# Designing a Minibinder for a DUF1569 Protein

Our target was a DUF1569 domain-containing protein from Bacteroidota.

Target sequence: MKKLVQYVNELKTYLLSASTLNEKVSSSSVGWHIDHSLLVLSQIIAAMETSDPVNYQYHFNLKRFIAFSMNRFPRGAAKAPKQVKPTEAFNETTTIAAFENIMRRLTVLENLAPNQFFLHPFFGKLNKKAAIKMLTIHTAHHILIIKDIIQKQA

Starting binder: NALEEALAKLAMRNFKGLLKLADEIDKMDKGSPEFKAFMKKAKKSIPFMKKHYKPPPSPDDDF

The two are predicted to dock like this:
Amino acid sequence: MKKLVQYVNELKTYLLSASTLNEKVSSSSVGWHIDHSLLVLSQIIAAMETSDPVNYQYHFNLKRFIAFSMNRFPRGAAKAPKQVKPTEAFNETTTIAAFENIMRRLTVLENLAPNQFFLHPFFGKLNKKAAIKMLTIHTAHHILIIKDIIQKQA
Amino acid sequence: NALEEALAKLAMRNFKGLLKLADEIDKMDKGSPEFKAFMKKAKKSIPFMKKHYKPPPSPDDDF
Repeated sequence: MKKLVQYVNELKTYLLSASTLNEKVSSSSVGWHIDHSLLVLSQIIAAMETSDPVNYQYHFNLKRFIAFSMNRFPRGAAKAPKQVKPTEAFNETTTIAAFENIMRRLTVLENLAPNQFFLHPFFGKLNKKAAIKMLTIHTAHHILIIKDIIQKQA
Repeated sequence: NALEEALAKLAMRNFKGLLKLADEIDKMDKGSPEFKAFMKKAKKSIPFMKKHYKPPPSPDDDF
């Protein structure tokens, strides 16, 4: 949990660069990656809140094992699902409000029952501990893309 | 440098290749020699991939 909170706070620091775009690195701006990351966090926490932990069943997943051991997701392997694609242009005021909301949502995530879960399309059912790890890797993944967009802007 | 780029390309290929093969191996019995051999190979490869994985720019956004 501490690392996820640290990454969300780091993500917020990139608001100043939100309009930055480098199509050699990503077809989307820094602001898109910020909004996408917050949307994923929000939607996954909401799905976990409504889950019944009785329905959680551990299933070993090799893709999950490899990605979690790497602490990385591969770039360009899969497109974001429509539900987590920002549909509106970046708006600083809206995104600042989203950050404030996400900080409260992270407290909800921390307080969930251990076997509350969501269904990941790639990794299967992820309980609280696995979901926190997945969200940490996912947020870091987009931070690395953002850094590349900014650093390769020349 | 050219060596760093070659190592990064190899690490990226190995990472994607292991994930693709994992879909096939995950269908096998976990006690099978094929499953165990894959796990041993994956565990051995991970430190190299972690050290050298620098994915190239991609126009598509990731999940």

Nobody measured binding here; every structure and every effect came from computational prediction.

## The tail and the ends of the helices

We began by changing the binder's tyrosine 53 to arginine, and predicted binding suffered badly. Tyr53, just past the second helix, had rested against the target's Met70 and Arg72 and hydrogen-bonded to the backbone of its Arg75. The variant could not be placed reliably. A positive charge between two target arginines was plausibly unwelcome, and the starting binder remained the parent sequence.

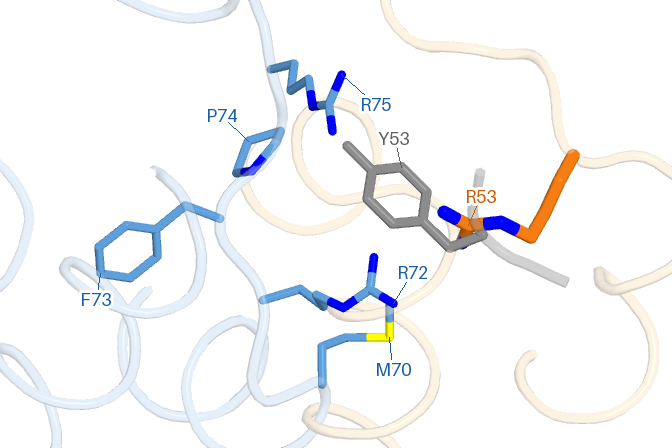
Tyrosine 53 (old, gray) to arginine (new, orange), overlaid on the earlier pose beside target residues Met70, Arg72 and Arg75 (blue). The close-ups each come from a single predicted structure, whose polar contacts are dashed; the text goes by what most predictions agree on, which may be fewer bonds.

Given isoleucine 25 to phenylalanine, proline 55 to aspartate and aspartate 62 to asparagine, the next candidate was expected to bind about as well as the parent sequence. In the binder's tail, Asp55 formed salt bridges with target Arg72 and Arg75, while Asn62 kept a hydrogen bond to target His141. But Phe25 only grazed target Leu62, and binder Tyr53 lost its hydrogen bond. Gains and losses may have cancelled, and nothing was kept.

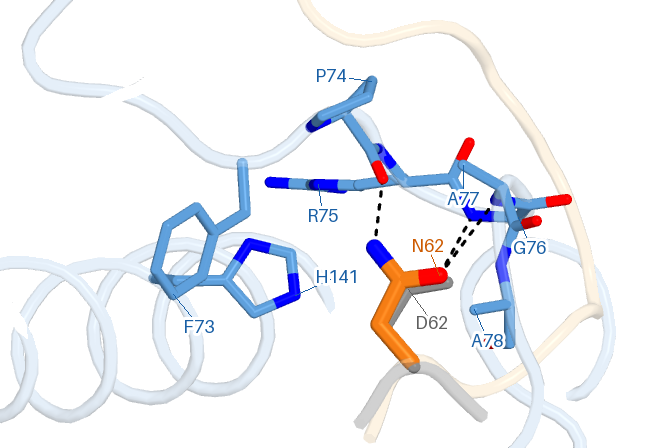
Aspartate 62 to asparagine, near target Arg75, Gly76 and His141.

Grafting leucine 7 to lysine, aspartate 26 to glutamine and aspartate 60 to glutamate onto the parent sequence improved its predicted grip. Gln26, late in the first helix, still leaned on target Leu62 but added hydrogen bonds to the target backbone at Phe60 and Leu62. Binder position 7 made no lasting contact, and position 60 only glancing ones. All three changes went forward, although this comparison could not divide the credit.

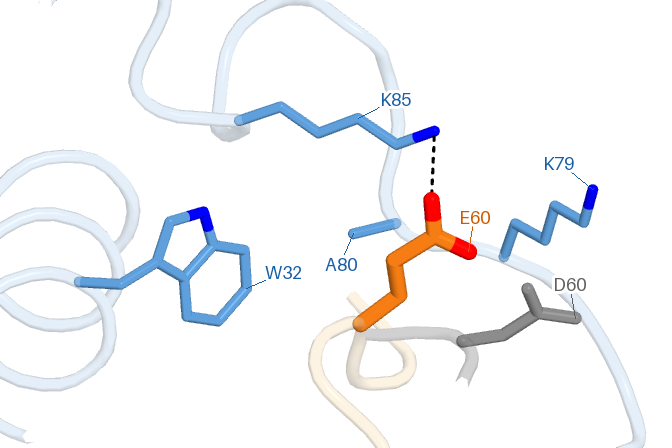
Aspartate 60 to glutamate, overlaid in the new pose near target Lys79, Ala80 and Lys85.

The binder was next changed by aspartate 23 to tyrosine, isoleucine 25 to methionine and lysine 50 to tryptophan. What followed was a severe impairment of predicted binding. Asp23 had made a salt bridge with target Lys63, Ile25 had touched target Leu62, and Lys50 had hydrogen-bonded to the backbone of target Ser69. Trading polar partners for bulky rings may have hurt, but the discarded candidate left no trustworthy structure to inspect.

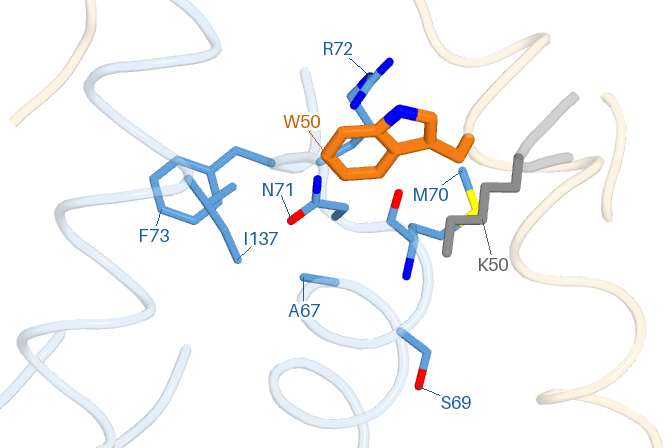
Lysine 50 to tryptophan, overlaid on the earlier pose near target Ser69 and Met70.

On the next prediction, alanine 22 to leucine, glutamate 60 to aspartate and phenylalanine 63 to isoleucine would together make binding weaker. Ala22 had touched only target Leu62. Leu22 also reached target Lys63 and Ile66, and binder Leu19 lost both, suggesting crowding. In the tail, Asp60 brushed target Ser27, and Ile63 exchanged contacts around target Pro81 for Ala78, His141 and His142. The parent sequence stood.

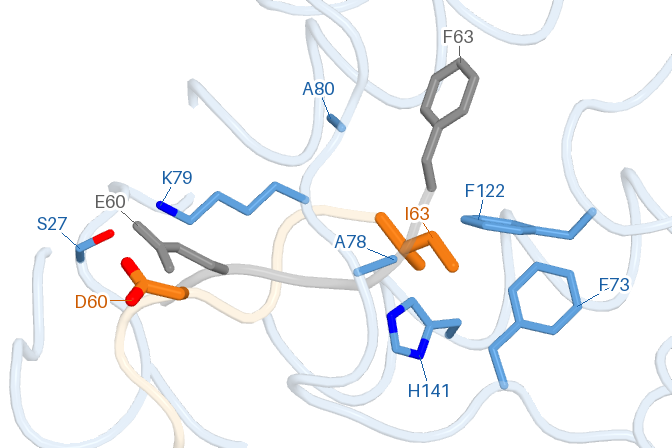
Phenylalanine 63 to isoleucine and glutamate 60 to aspartate, overlaid in the new pose near target Ser27, Ala78 and His141.

As for glutamate 60 to aspartate alone, predicted binding was essentially unaffected. The shorter acid swapped faint contacts with target Lys79, Ala80 and Lys85 for a hydrogen bond to target Ser27. So this change by itself probably did not explain the previous loss. Glu60 stayed.

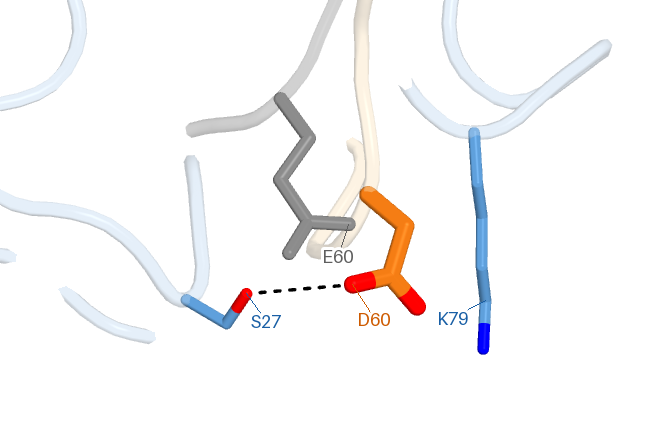
Glutamate 60 to aspartate, overlaid in the new pose near target Ser27 and Lys79.

Given glutamine 26 to isoleucine, glutamate 60 to tyrosine and aspartate 61 to tryptophan, the candidate was expected to fall far short of the parent sequence in binding. Isoleucine could not supply Gln26's side-chain hydrogen bonds, and the tail lost two acids, including Asp61, whose backbone had paired with target Ala80. No dependable arrangement emerged to separate these possible causes, and the changes were dropped.

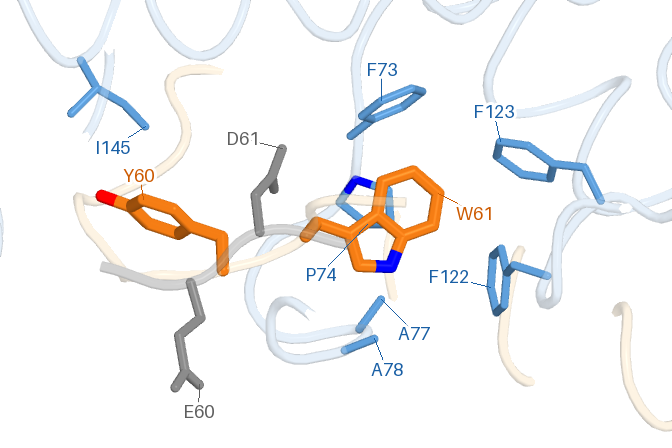
Aspartate 61 to tryptophan and glutamate 60 to tyrosine, with target Phe73, Pro74 and Phe122.

## Two prolines and the helical face

Putting proline 56 to glutamine into the parent sequence tightened its modelled grip. Curiously, Gln56 made less contact with target Arg75 than the proline had. The gains lay elsewhere: binder Lys16 met target Pro74, binder Ser58 met target Arg75, and the backbone of binder Pro59 hydrogen-bonded to target Ser27. Removing a rigid proline perhaps let the tail settle differently. Gln56 was carried forward.

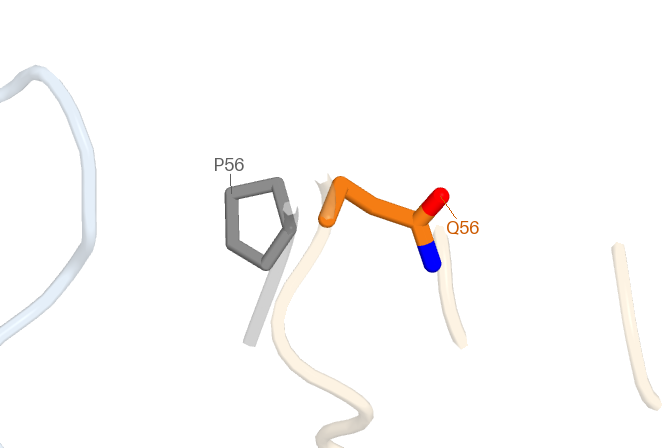
Proline 56 to glutamine, overlaid in the new pose, with no target residue close enough to draw.

Then came proline 47 to alanine, and what followed was impaired binding in the prediction. Neither residue held any steady contact with the target. Yet binder Gln26 and Phe35 stopped packing against target Leu62, and target Ile66 traded binder Phe38 for Ile46. The proline, which stayed, may have shaped the second helix so that other side chains fitted.

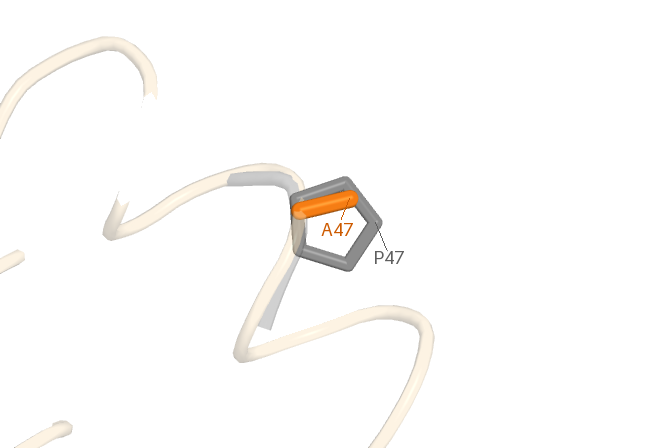
Proline 47 to alanine, with no target residue within drawing range.

By the next prediction, returning glutamine 26 to aspartate would make binding weaker. Asp26 preserved the contacts with target Leu62 but lost the hydrogen bond to the backbone of target Phe60. Glutamine's longer reach, and its ability to donate as well as accept hydrogen bonds, likely suited this exposed backbone. This single change showed Gln26's own contribution, and the glutamine remained.

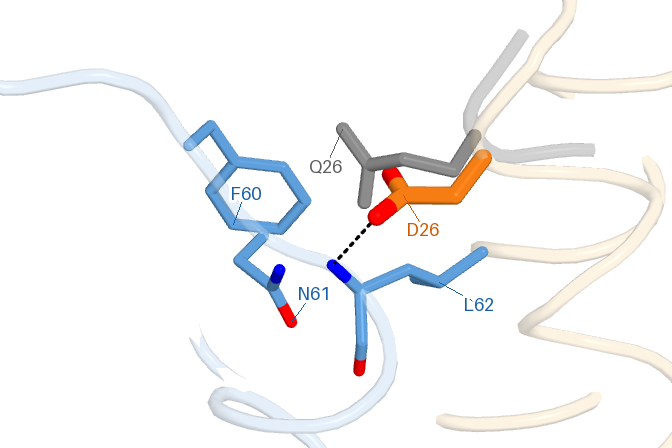
Glutamine 26 to aspartate, beside target Phe60, Asn61 and Leu62.

With lysine 16 to glutamate, lysine 43 to arginine and glutamine 56 to isoleucine, computed binding suffered. Lys16 had lain against target Pro74 and hydrogen-bonded to the backbone of target Arg75, whereas Glu16 did neither. Arg43 still touched target Phe65. Ile56 settled against target Arg75, but binder Pro55 and Ser58 came away from it. Either disturbance could have mattered, and none of the changes survived.

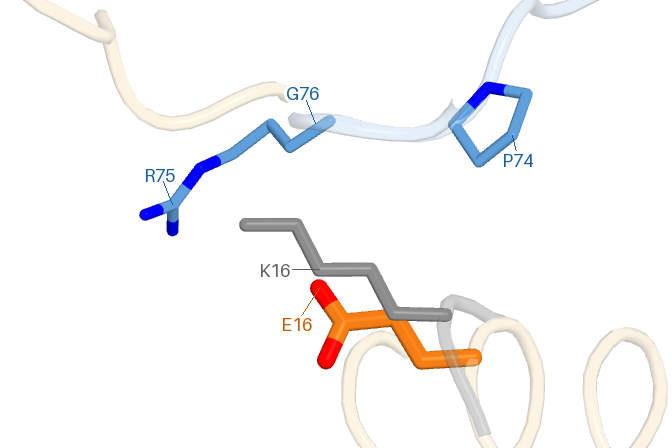
Lysine 16 to glutamate, near target Pro74, Arg75 and Gly76.

Given isoleucine 25 to lysine, methionine 39 to valine and lysine 50 to methionine, the candidate was expected to roughly equal the parent sequence in binding. Lys25 scarcely reached target Leu62, and Val39 kept target Phe65 while losing Phe60 and Leu62. Met50 held target Met70 without the hydrogen bond to Ser69. A new contact between binder Ala42 and target Ile66 hardly explained such tolerance. The parent sequence was retained.

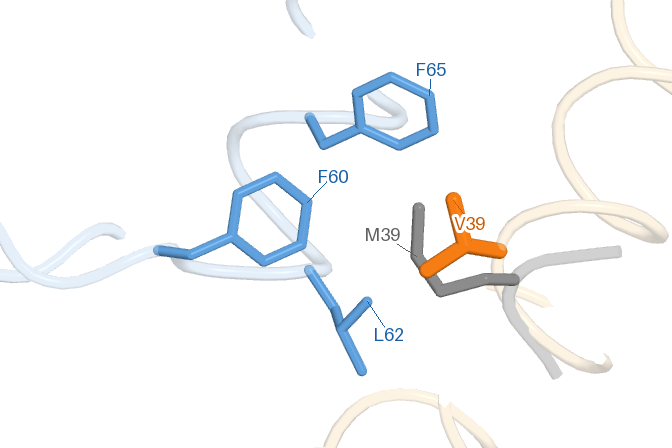
Methionine 39 to valine, facing target Phe60, Leu62 and Phe65.

Grafting in leucine 19 to phenylalanine left the predicted grip about the same. The ring kept target Lys63 and Pro74, gave up Ile66, and reached Ala77 and Phe123. Meanwhile binder Lys16 lost its hold on target Pro74 and Arg75. The extra bulk seemed merely to redistribute contacts, and Leu19 stayed.

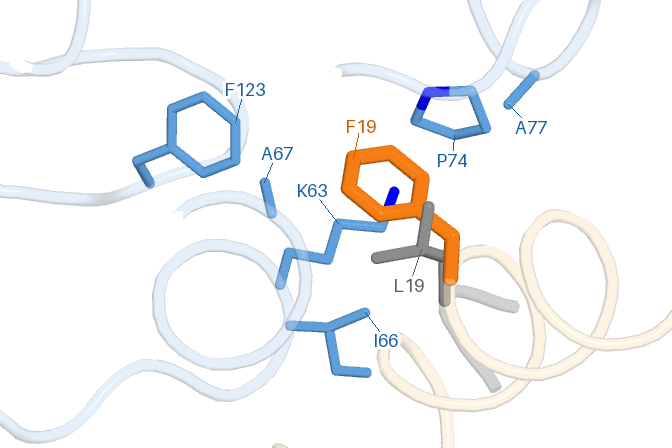
Leucine 19 to phenylalanine, among target Lys63, Ile66, Pro74 and Phe123.

## The tail's tip and the surface around target Pro74

The binder was changed by phenylalanine 15 to isoleucine, aspartate 61 to threonine and phenylalanine 63 to valine, and predicted binding fell sharply. Phe15 had spanned target Ile66, Met70, Arg72, Phe73 and Pro74; Ile15 retained only Met70 and Pro74. Thr61 lost the hydrogen bond to target Gly76, and Val63 left target Phe73 and Phe122. With helix and tail both disturbed, no single change in this rejected candidate could take the blame.

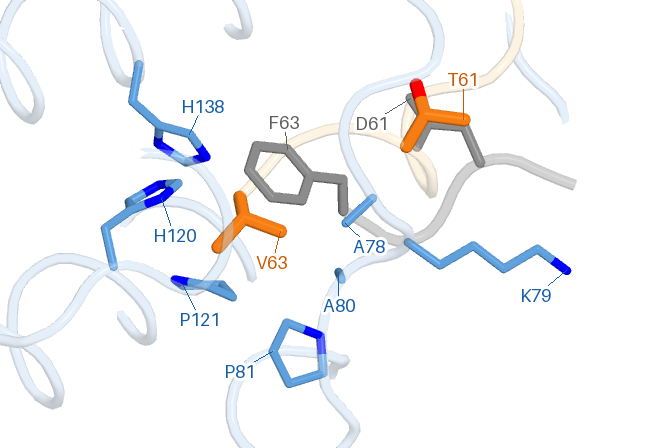
Phenylalanine 63 to valine and aspartate 61 to threonine, overlaid in the new pose near target Ala78, Pro81 and His120.

Taken alone, phenylalanine 63 to isoleucine was predicted to make binding little different. Ile63 lost target Phe73 but kept Ala78 and Phe122, and its backbone hydrogen-bonded to target His36 and His138 in place of His142. Phe63 stayed, though its ring looked dispensable. That also cast suspicion on Leu22 in the earlier candidate containing Ile63, albeit on a different parent sequence.

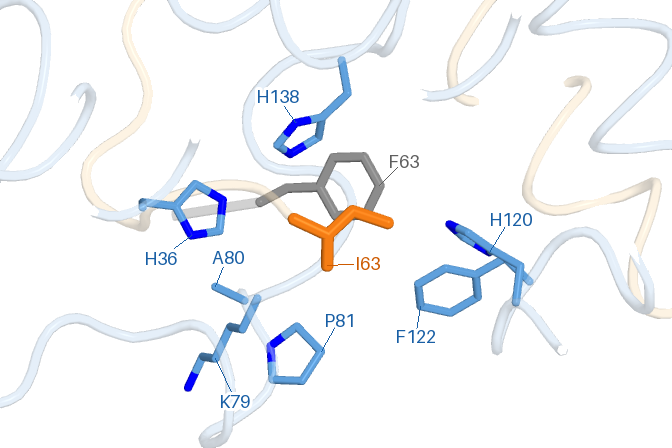
Phenylalanine 63 to isoleucine, near target His36, Phe122 and His138.

When it came to isoleucine 46 to tryptophan, lysine 50 to leucine and aspartate 62 to leucine, modelled binding suffered heavily. Trp46 spread over target Ile66, Ser69 and Met70, while binder Met39 and Lys43 lost contacts, as though the ring had levered the helix aside. Leu50 could not hydrogen-bond to target Ser69, and binder position 62 lost its salt bridge with target Lys85. The causes remained entangled, and nothing was adopted.

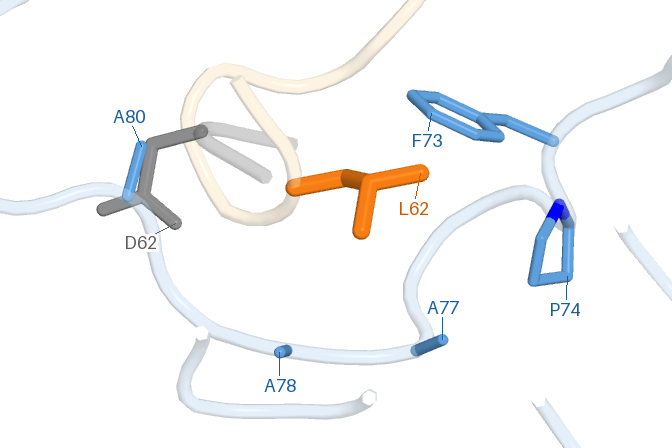
Aspartate 62 to leucine, overlaid in the new pose near target Ala78 and Ala80.

Given methionine 12 to aspartate, lysine 20 to arginine and aspartate 29 to proline, the candidate was expected to surpass the parent sequence in binding. None of the old residues had steadily touched the target, and among the new ones only Asp12 skimmed it, at Pro74. Elsewhere, binder Phe15 gained target Ala67, and the backbone of the tail's tip hydrogen-bonded to target His36. The direct contacts did not explain the gain, but all three changes went forward.

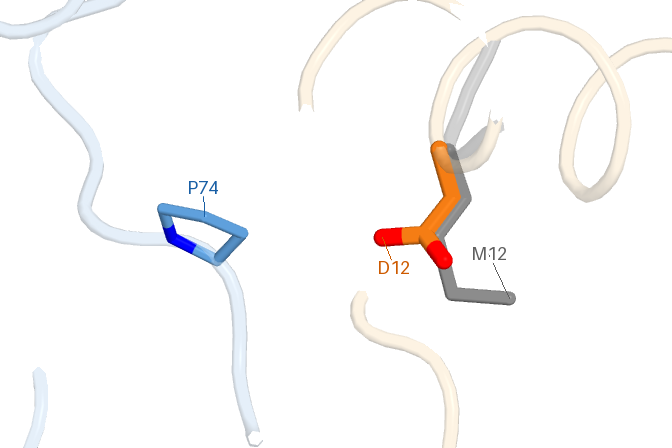
Methionine 12 to aspartate, beside target Pro74.

Adding methionine 28 to lysine, serine 45 to aspartate and serine 58 to asparagine left the computed grip roughly unchanged. Binder positions 28 and 45 had no stable partners on the target, before or after. Asn58 kept target Arg75 and added Gly76, while the tail's tip lost backbone hydrogen bonds to target His36 and His138. The candidate was set aside.

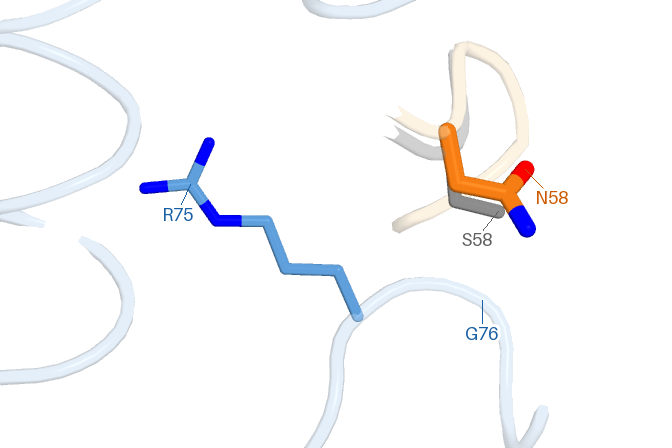
Serine 58 to asparagine, beside target Arg75 and Gly76.

According to the prediction, lysine 16 to glutamine, phenylalanine 38 to tryptophan and phenylalanine 63 to glycine would weaken binding. Gln16 lost target Pro74 but kept the hydrogen bond to Arg75, and Trp38 still covered target Leu62 and Ile66. Gly63, lacking a side chain, made only faint contacts where Phe63 had nestled among target Phe73, Ala78, His120 and Phe122. That loss was a plausible but unproven cause, and the parent sequence stood.

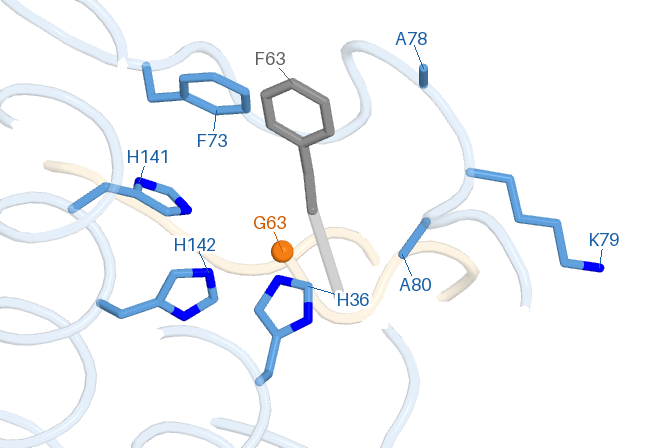
Phenylalanine 63 to glycine, near target His36, Phe73 and Ala78.

## The interface as a whole

The best design carried Lys7, Asp12, Arg20, Gln26, Pro29, Gln56 and Glu60, and was predicted to bind far better than the starting binder.

Its sequence: NALEEAKAKLADRNFKGLLRLADEIQKMPKGSPEFKAFMKKAKKSIPFMKKHYKPQPSPEDDF

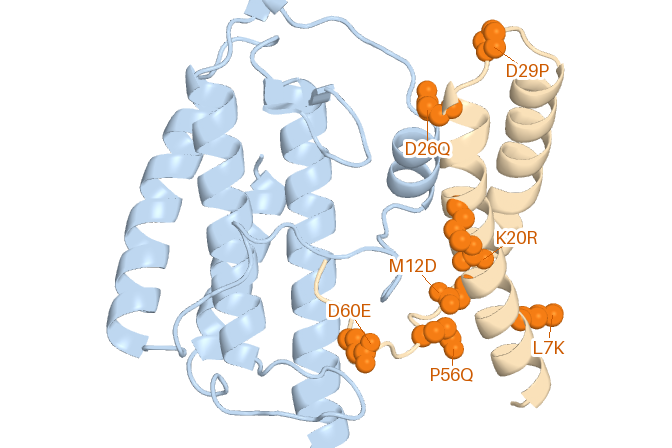
The final complex, with the target pale blue, the binder pale orange and side chains differing from the start as orange spheres.

So what did this target want? The predictions favored a hydrophobic helical face, with binder Phe15, Leu19, Phe35, Phe38, Met39 and Ile46 covering the target's surface from Phe60 to Pro74. At its edges they preferred glutamine at binder position 26, bonding to the target backbone, and tyrosine over arginine at 53. Binder Lys16 and Asp23 supplied further polar contacts in the best design. Proline depended on its setting: it beat alanine at 47 but lost to glutamine at 56.

In the tail, the favored design kept Asp61 against target Gly76 and His141, and Asp62 paired with target Lys85. A sizeable hydrophobic residue suited binder position 63, phenylalanine or isoleucine, with its backbone bonded to target histidines. Either acid served at binder position 60.

The remaining warnings came from combined changes and so were less certain. The predictions favored avoiding extra bulk at binder position 22, large rings at 23, 46, 50 and 61, smaller residues at 15, valine or glycine at 63, and hydrophobic replacements for the tail's acids.